Researcher: The target is a bacterial transcription activator effector binding domain-containing protein from Planococcaceae.

Target sequence: MPAHKSVTIRALVTRHTGIFQDYATIVPEKARSFMEKLQDTDYQAHVEVALFEPKSGIDHEEGHFYVGVLVSHQPPHPPAGMEYIEITRDYAFARGTTEEIGTLHEKLTNWMLDENLQFDLSGYIVEMYFPTETAEEVEIYLPVKTN

Starting minibinder: MPRRGRSRFLPEDPIYLYYMQQIALLQRILAELEAAPDDEETEDKIEFVKEEIDYFREQRDAVLERFKEREKQ

This is the structural model for those sequences.
Amino acid sequence: MPAHKSVTIRALVTRHTGIFQDYATIVPEKARSFMEKLQDTDYQAHVEVALFEPKSGIDHEEGHFYVGVLVSHQPPHPPAGMEYIEITRDYAFARGTTEEIGTLHEKLTNWMLDENLQFDLSGYIVEMYFPTETAEEVEIYLPVKTN
Amino acid sequence: MPRRGRSRFLPEDPIYLYYMQQIALLQRILAELEAAPDDEETEDKIEFVKEEIDYFREQRDAVLERFKEREKQ
């Protein structure tokens, strides 16, 4: 069930840029590279995250994104090549299985319309991937304007 | 076993969400036009907005098809 609340997202990430239409290739590649680098550390992490600059118009073809993992606290010394980010913002969000991700996006955006919530282009789109015993689950977070 | 990044991200979310934003905006405009008094100019605007909604739905669905093709691999 979709919900709306103030959320704090804390993540250890790497920052990248690219053409949105190339994301199908480059985002998984950068996520795999991040996880390989993380294996060379003692850091333990379970939830992968991606954060995306929103596309804001037809002529906005290139953006930036982050790939990484959620953390519970700011690390005192991030591993080399990685950075810590912390975002506190109003979000609309929903959780489901990865098999339903397209329907989940549609459900969330329709729910935002019904709730008169406006997308905030200054925030990041966030996806979180949760391994569970039975299936991989995803949470989708869409930034919303505060009133 | 070593943990590895997953290839199951939906990396075209910004494109998908842009199309969903346009559809939502056009649906609000359509509702206002359909509530307005009928005349020929309003009916022409309604048809134009419906065509724009169909266009963005097709673009959105193309994004979903690319995701489904990745899931088969």

All structures and binding effects here are computed, not measured.

Do the binder mutations Tyr16 to Pro, Leu17 to Gly and Arg70 to Thr improve predicted binding, or are they a liability?

Modeller: They're a severe liability, leaving no reliable pose. In the first helix, Tyr16 hydrogen-bonds to the target's Gly102 backbone and Leu17 meets its Ile125 and Leu142; Arg70, in the second, holds target Ala24. Proline and glycine probably destabilise the first helix while stripping its contacts.

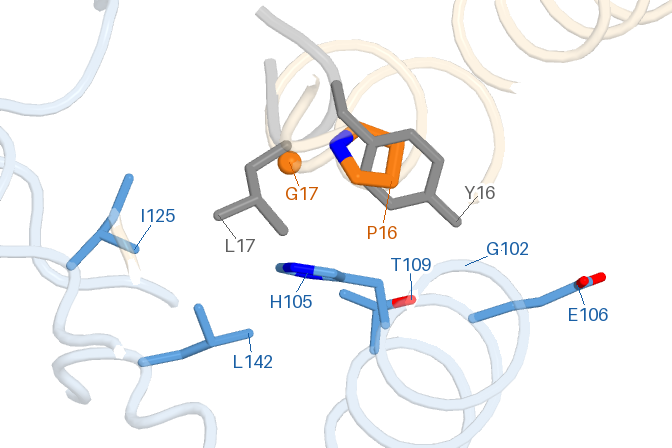
Tyr16 to Pro and Leu17 to Gly, overlaid on the earlier pose near target Gly102, Ile125 and Leu142, with old side chains gray, new ones orange and target residues blue. These views use one predicted model apiece and draw its polar contacts as dashes; a bond that most other predictions lack is treated as absent in the text.

Researcher: Where does a mutant with Phe9 to Ile, Pro11 to Thr and Met20 to Val land?

Modeller: Far above the start in the predictions, becoming the running best. In the binder's leading loop, Ile9 keeps target Ala31 and Tyr129 but exchanges Val27 and Ala50 for Glu48 and Val67, perhaps fitting better than a ring. Thr11 shifts from target Ala24 to Ile101, while Val20 retains Glu106 and Thr109. Their contributions can't be separated.

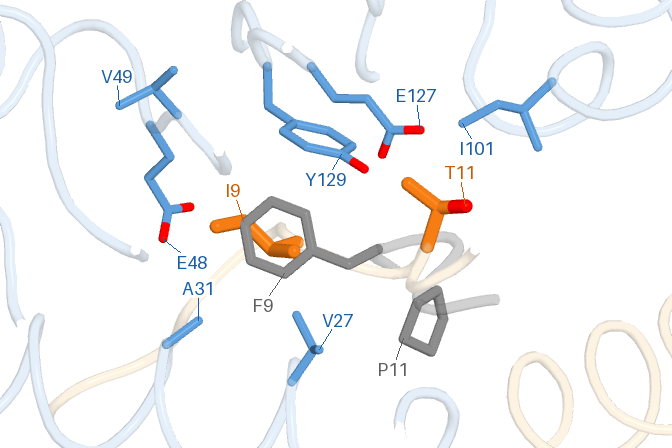
Phe9 to Ile and Pro11 to Thr, with target Ala31, Glu48, Ile101 and Tyr129.

Researcher: How do Gly5 to Tyr and Arg6 to Trp affect recognition?

Modeller: Predicted recognition suffers badly, with no dependable pose. Gly5 only grazes target Arg32 and Arg6 has no stable partner, so lost contacts explain little. Two bulky rings may crowd the loop.

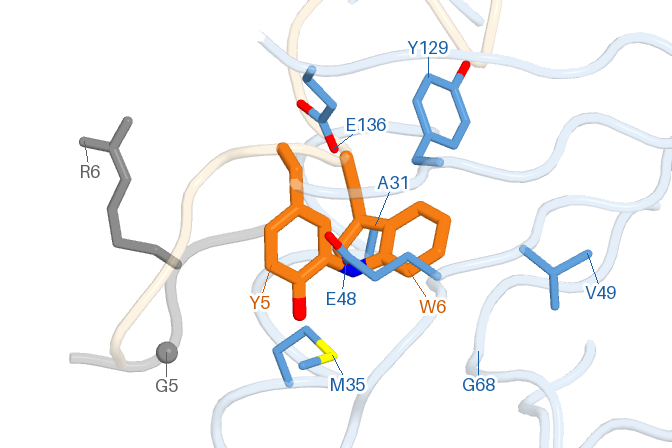
Gly5 to Tyr and Arg6 to Trp, overlaid on the earlier pose near target Met35 and Glu48.

Researcher: Tighter or looser binding after Ile9 to Val and Ala24 to Asn?

Modeller: Much looser, by prediction, and the pose is uncertain. Valine may underfill Ile9's site by target Val67 and Tyr129. Binder Ala24 only skims target Thr109, Asn110 and Leu113, but asparagine could weaken its helix.

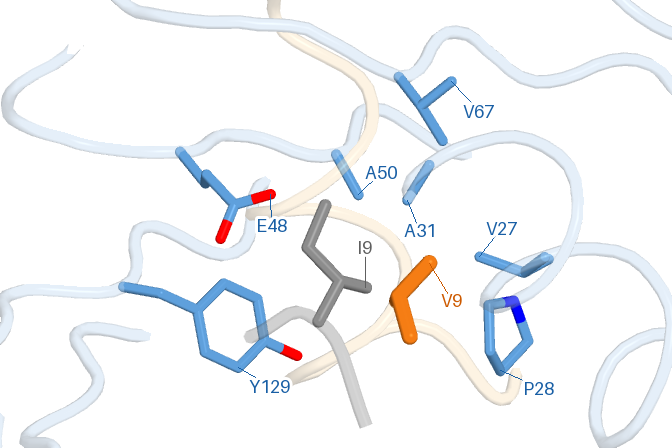
Ile9 to Val, overlaid on the earlier pose among target Ala31, Val67 and Tyr129.

Researcher: Predict the consequence of Arg6 to Tyr and Val20 to Thr for target engagement.

Modeller: Probably far weaker engagement, without a trustworthy pose. A ring again replaces the unengaged Arg6, and threonine puts a hydroxyl where Val20 rests against target Glu106 and Thr109. Either could be responsible.

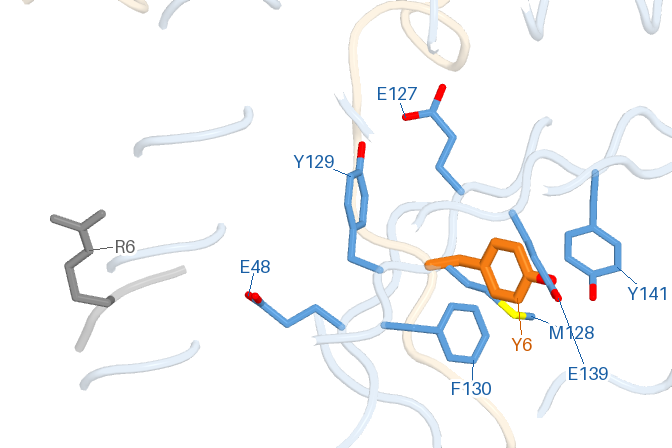
Arg6 to Tyr, overlaid on the earlier pose near target Glu48 and Tyr129.

Researcher: Do Glu12 to His and Tyr16 to Phe help or hurt?

Modeller: They improve predicted binding, and both are kept. Position 12 leaves target Ala24 for Ile101, Gly102 and His105. Phe16 stays against Gly102 and His105 but loses the hydrogen bonds to Gly102 and Glu106, so those appear dispensable.

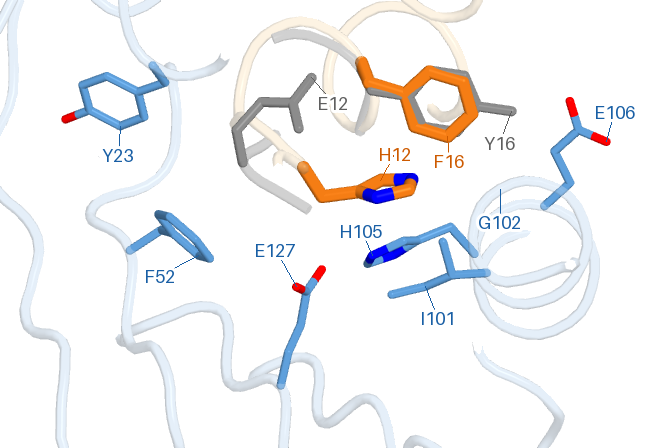
Glu12 to His and Tyr16 to Phe, beside target Ile101, Gly102 and His105.

Researcher: Where do Leu17 to Trp, Ala24 to Thr and Arg28 to Asn land relative to the running best?

Modeller: Far below it, computationally. Trp17 adds target His105 to leucine's partners, Phe119, Ile125 and Leu142, and Thr24 settles against Thr109 and Leu113. But Asn28 loses arginine's hydrogen bonds to target Asn110 and salt bridge with Asp114. That loss, or tryptophan's bulk, may outweigh the added contact.

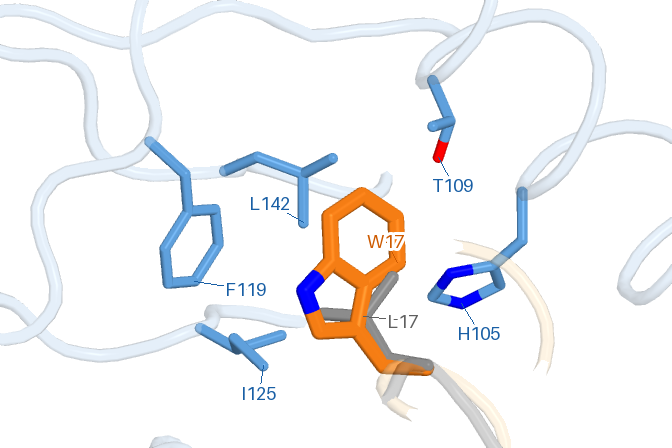
Leu17 to Trp, among target His105, Phe119, Ile125 and Leu142.

Researcher: What do Arg6 to Asn, Leu10 to Val and Arg70 to Ala do to recognition?

Modeller: Predicted recognition improves, and all three carry forward. Arg6 only brushes target Glu48, whereas Asn6 hydrogen-bonds to the Arg32 backbone and touches Met35, plausibly anchoring the loop. Val10 keeps its backbone bond to target Tyr129 and adds packing there and at Thr98. Ala70 retains target Ala24 but gives up a hydrogen bond to Thr25.

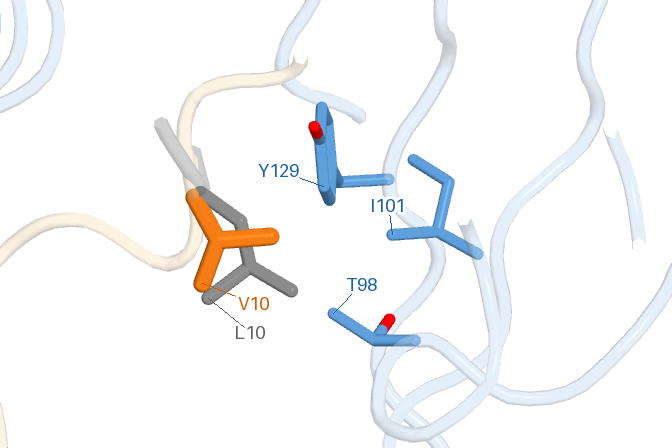
Leu10 to Val, beside target Thr98, Ile101 and Tyr129.

Researcher: Tighter or looser after Arg28 to Met and Arg66 to Lys?

Modeller: Looser, in the model. Met28 still reaches target Leu113 but lacks arginine's bonds to Asn110 and Asp114. Lys66, in the second helix, gains hydrogen bonds to target Gln21, apparently without compensating.

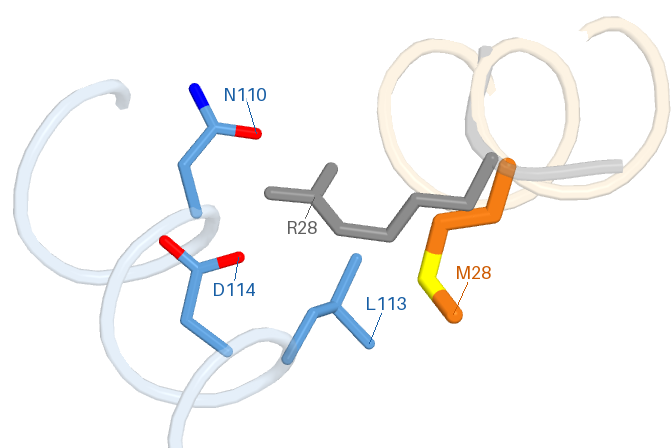
Arg28 to Met, facing target Asn110, Leu113 and Asp114.

Researcher: What engagement would you predict for Asn6 to His and Arg28 to Leu?

Modeller: Probably weaker. His6 loses the bond to target Arg32's backbone, and Leu28 retains only Leu113. Nonpolar contact seems a poor substitute for arginine's charge and hydrogen bonds, though both mutations could contribute.

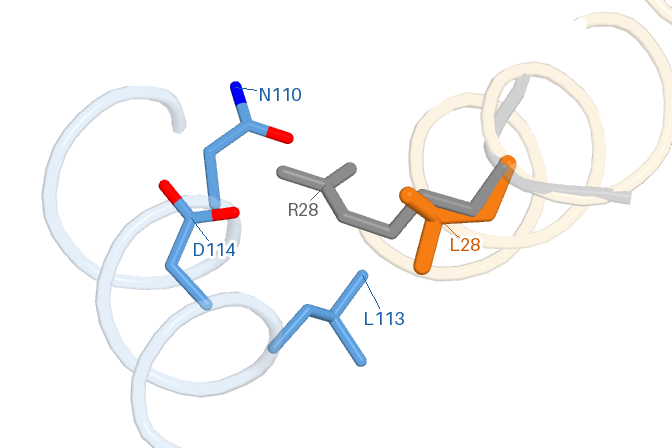
Arg28 to Leu, facing target Asn110, Leu113 and Asp114.

Researcher: Are Ile9 to Phe, Leu17 to Ala and Gln21 to Glu an improvement or a liability?

Modeller: A large predicted liability. Phe9 leaves isoleucine's site and merely grazes target Pro28, while binder Asn6 and Ser7 also lose contacts. Ala17 scarcely reaches the hydrophobic patch around target Ile125, and Glu21 keeps Phe119 but loses Thr109. Two nonpolar anchors seem to go at once.

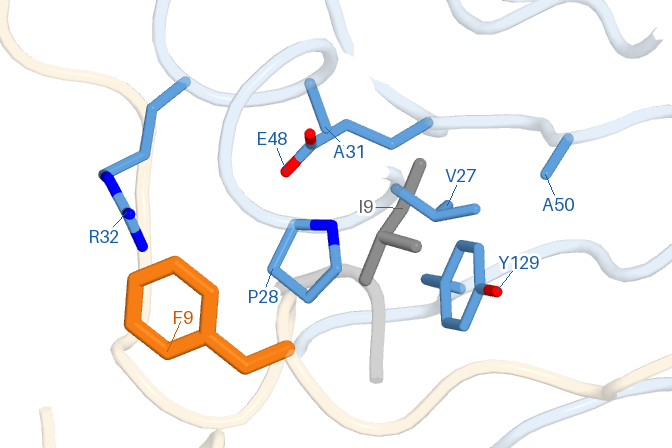
Ile9 to Phe, near target Pro28, Ala31 and Tyr129.

Researcher: Where does the mutant with Asp13 to Gly and Ile15 to Asp land?

Modeller: Above the running best in the predictions, replacing it. The local contacts don't explain why: Gly13 has no lasting partner, and Asp15 keeps target Phe20 but loses Gln21. Glycine may let the loop resettle, since Thr11 gains target Phe52 and a hydrogen bond to Glu127, and Ile9 regains Ala50, although Val10 and His12 lose some packing. Aspartate can also stabilise the start of a helix.

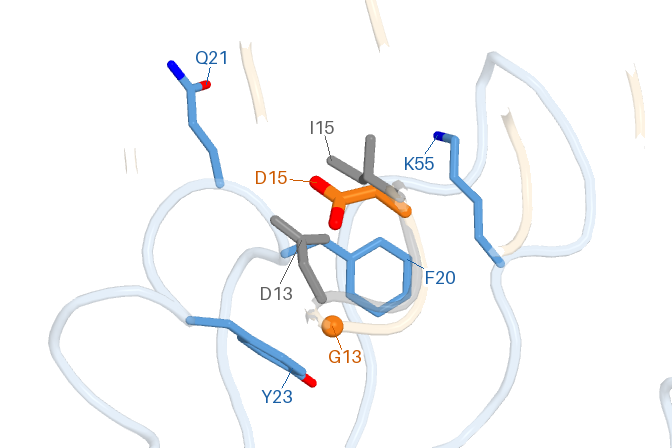
Asp13 to Gly and Ile15 to Asp, near target Phe20, Gln21 and Tyr23.

Researcher: Help me understand the effect of Thr11 to Ile, Leu25 to Tyr and Arg60 to His.

Modeller: Predicted recognition suffers. Ile11 keeps target Val27 and Phe52 and adds Tyr23, but loses the hydrogen bonds to Glu127 and Tyr129. His60 forfeits the salt bridge with target Glu106, and position 25 remains marginal. The polar losses are the likely cost.

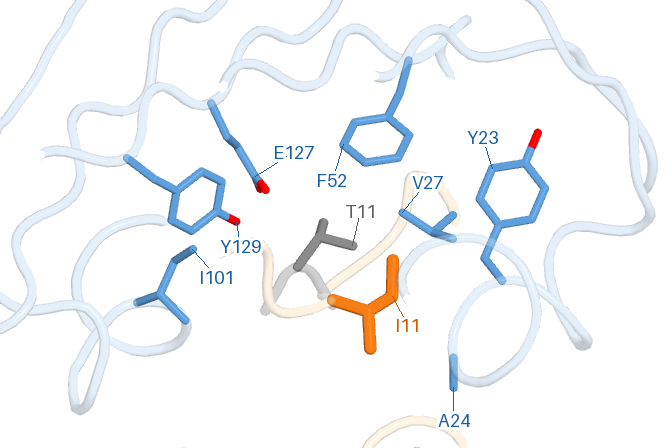
Thr11 to Ile, among target Tyr23, Phe52, Glu127 and Tyr129.

Researcher: Tighter or looser after Arg8 to His and Tyr18 to Phe?

Modeller: Neither, by prediction, so the running best stays. His8 preserves the backbone bond to target Glu48 and contact with Pro131 and Glu136, adding another bond to Glu48. Phe18 still lies along target Lys55, Gly57 and Ile58, but loses the hydrogen bond to Ile58's backbone.

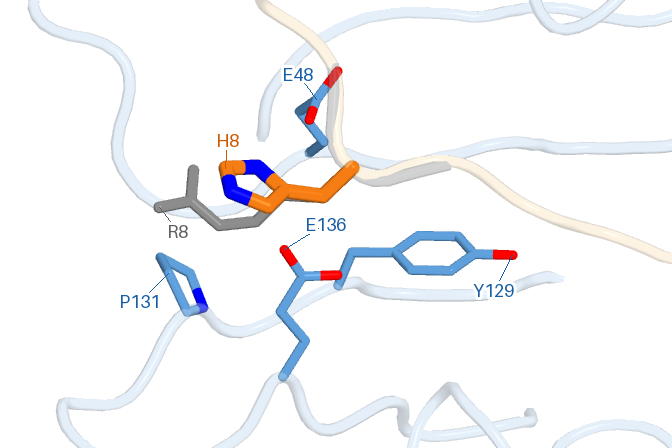
Arg8 to His, beside target Glu48, Pro131 and Glu136.

Researcher: Predict the consequence of Tyr18 to Phe with Ala70 to Arg.

Modeller: Probably no change in engagement, and neither is kept. Phe18 again preserves the ring's contacts, suggesting the hydroxyl matters little. Arg70 touches target Ala24 as alanine does, but brings its positive charge close to target Arg32.

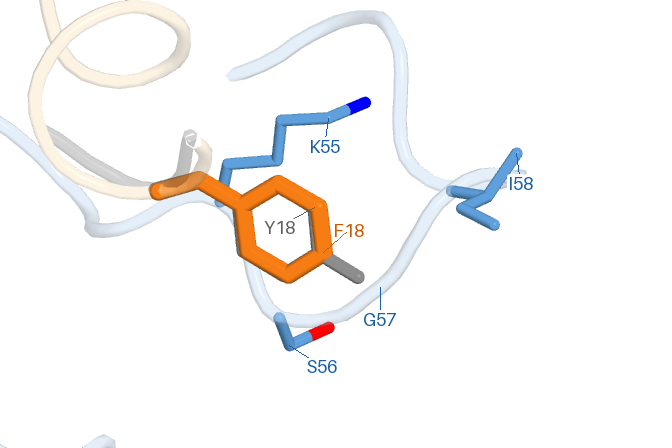
Tyr18 to Phe, along target Lys55, Gly57 and Ile58.

Researcher: Do Asp15 to Tyr and Phe16 to Tyr improve binding or impair it?

Modeller: They impair predicted binding. Tyr15 adds target Gln21 and Lys55, and Tyr16 regains His105 and the bonds to Gly102 and Glu106, while binder Tyr19 loses Lys55. The mostly richer contacts don't explain the decline; losing aspartate near the helix start might.

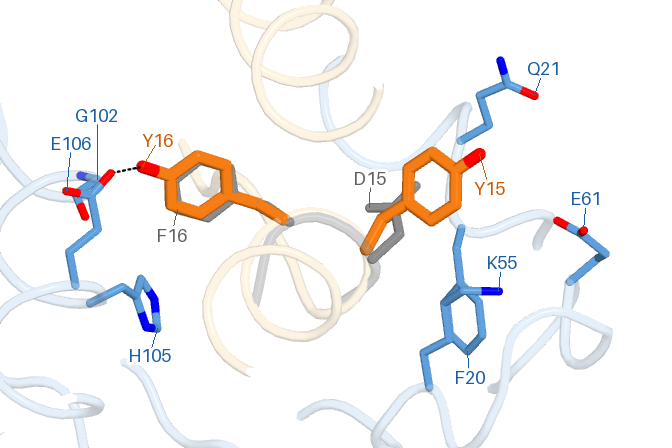
Asp15 to Tyr and Phe16 to Tyr, with target Phe20, Lys55, Gly102 and Glu106.

Researcher: Which design is best overall?

Modeller: The one completed by Asp13 to Gly and Ile15 to Asp. It also carries Asn6, Ile9, Val10, Thr11, His12, Phe16, Val20 and Ala70, and is predicted to bind far better than the start, with a confidently modelled interface.

Final sequence: MPRRGNSRIVTHGPDFLYYVQQIALLQRILAELEAAPDDEETEDKIEFVKEEIDYFREQRDAVLERFKEAEKQ

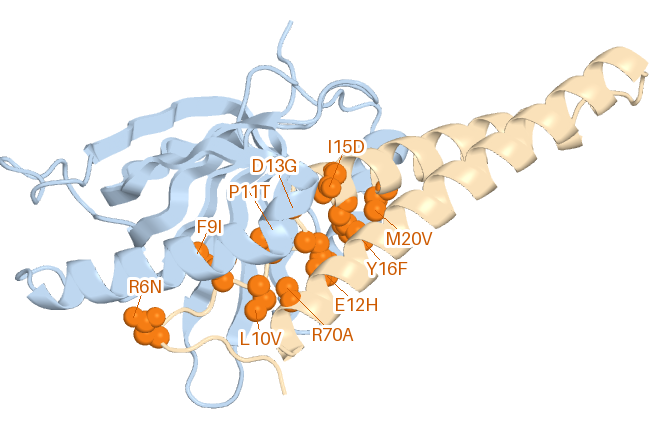
The final complex, with the target pale blue, the binder pale orange and side chains that differ from the start as orange spheres.

Researcher: What does this target want from a binder?

Modeller: Mutations came in groups, so individual preferences are inferences. In the loop, the predictions favor a small polar Asn6 by target Arg32, branched Ile9 among Ala31, Val67 and Tyr129, and Thr11 bonding to Glu127 and Tyr129, with Gly13 and Asp15 leading into the helix.

Along that helix, they favor Phe16 against target Gly102, medium-sized nonpolar Leu17 on Phe119, Ile125 and Leu142, an aromatic ring at 18 beside Ile58, and Val20 by Thr109. Arg28 and Arg60 supply positive charges for target Asp114 and Glu106.

They argue against rings at binder positions 6 and 9, proline or glycine at 16 and 17, shrinking Ile9, resizing Leu17 and replacing Arg28. Extra contacts alone don't guarantee better predicted binding.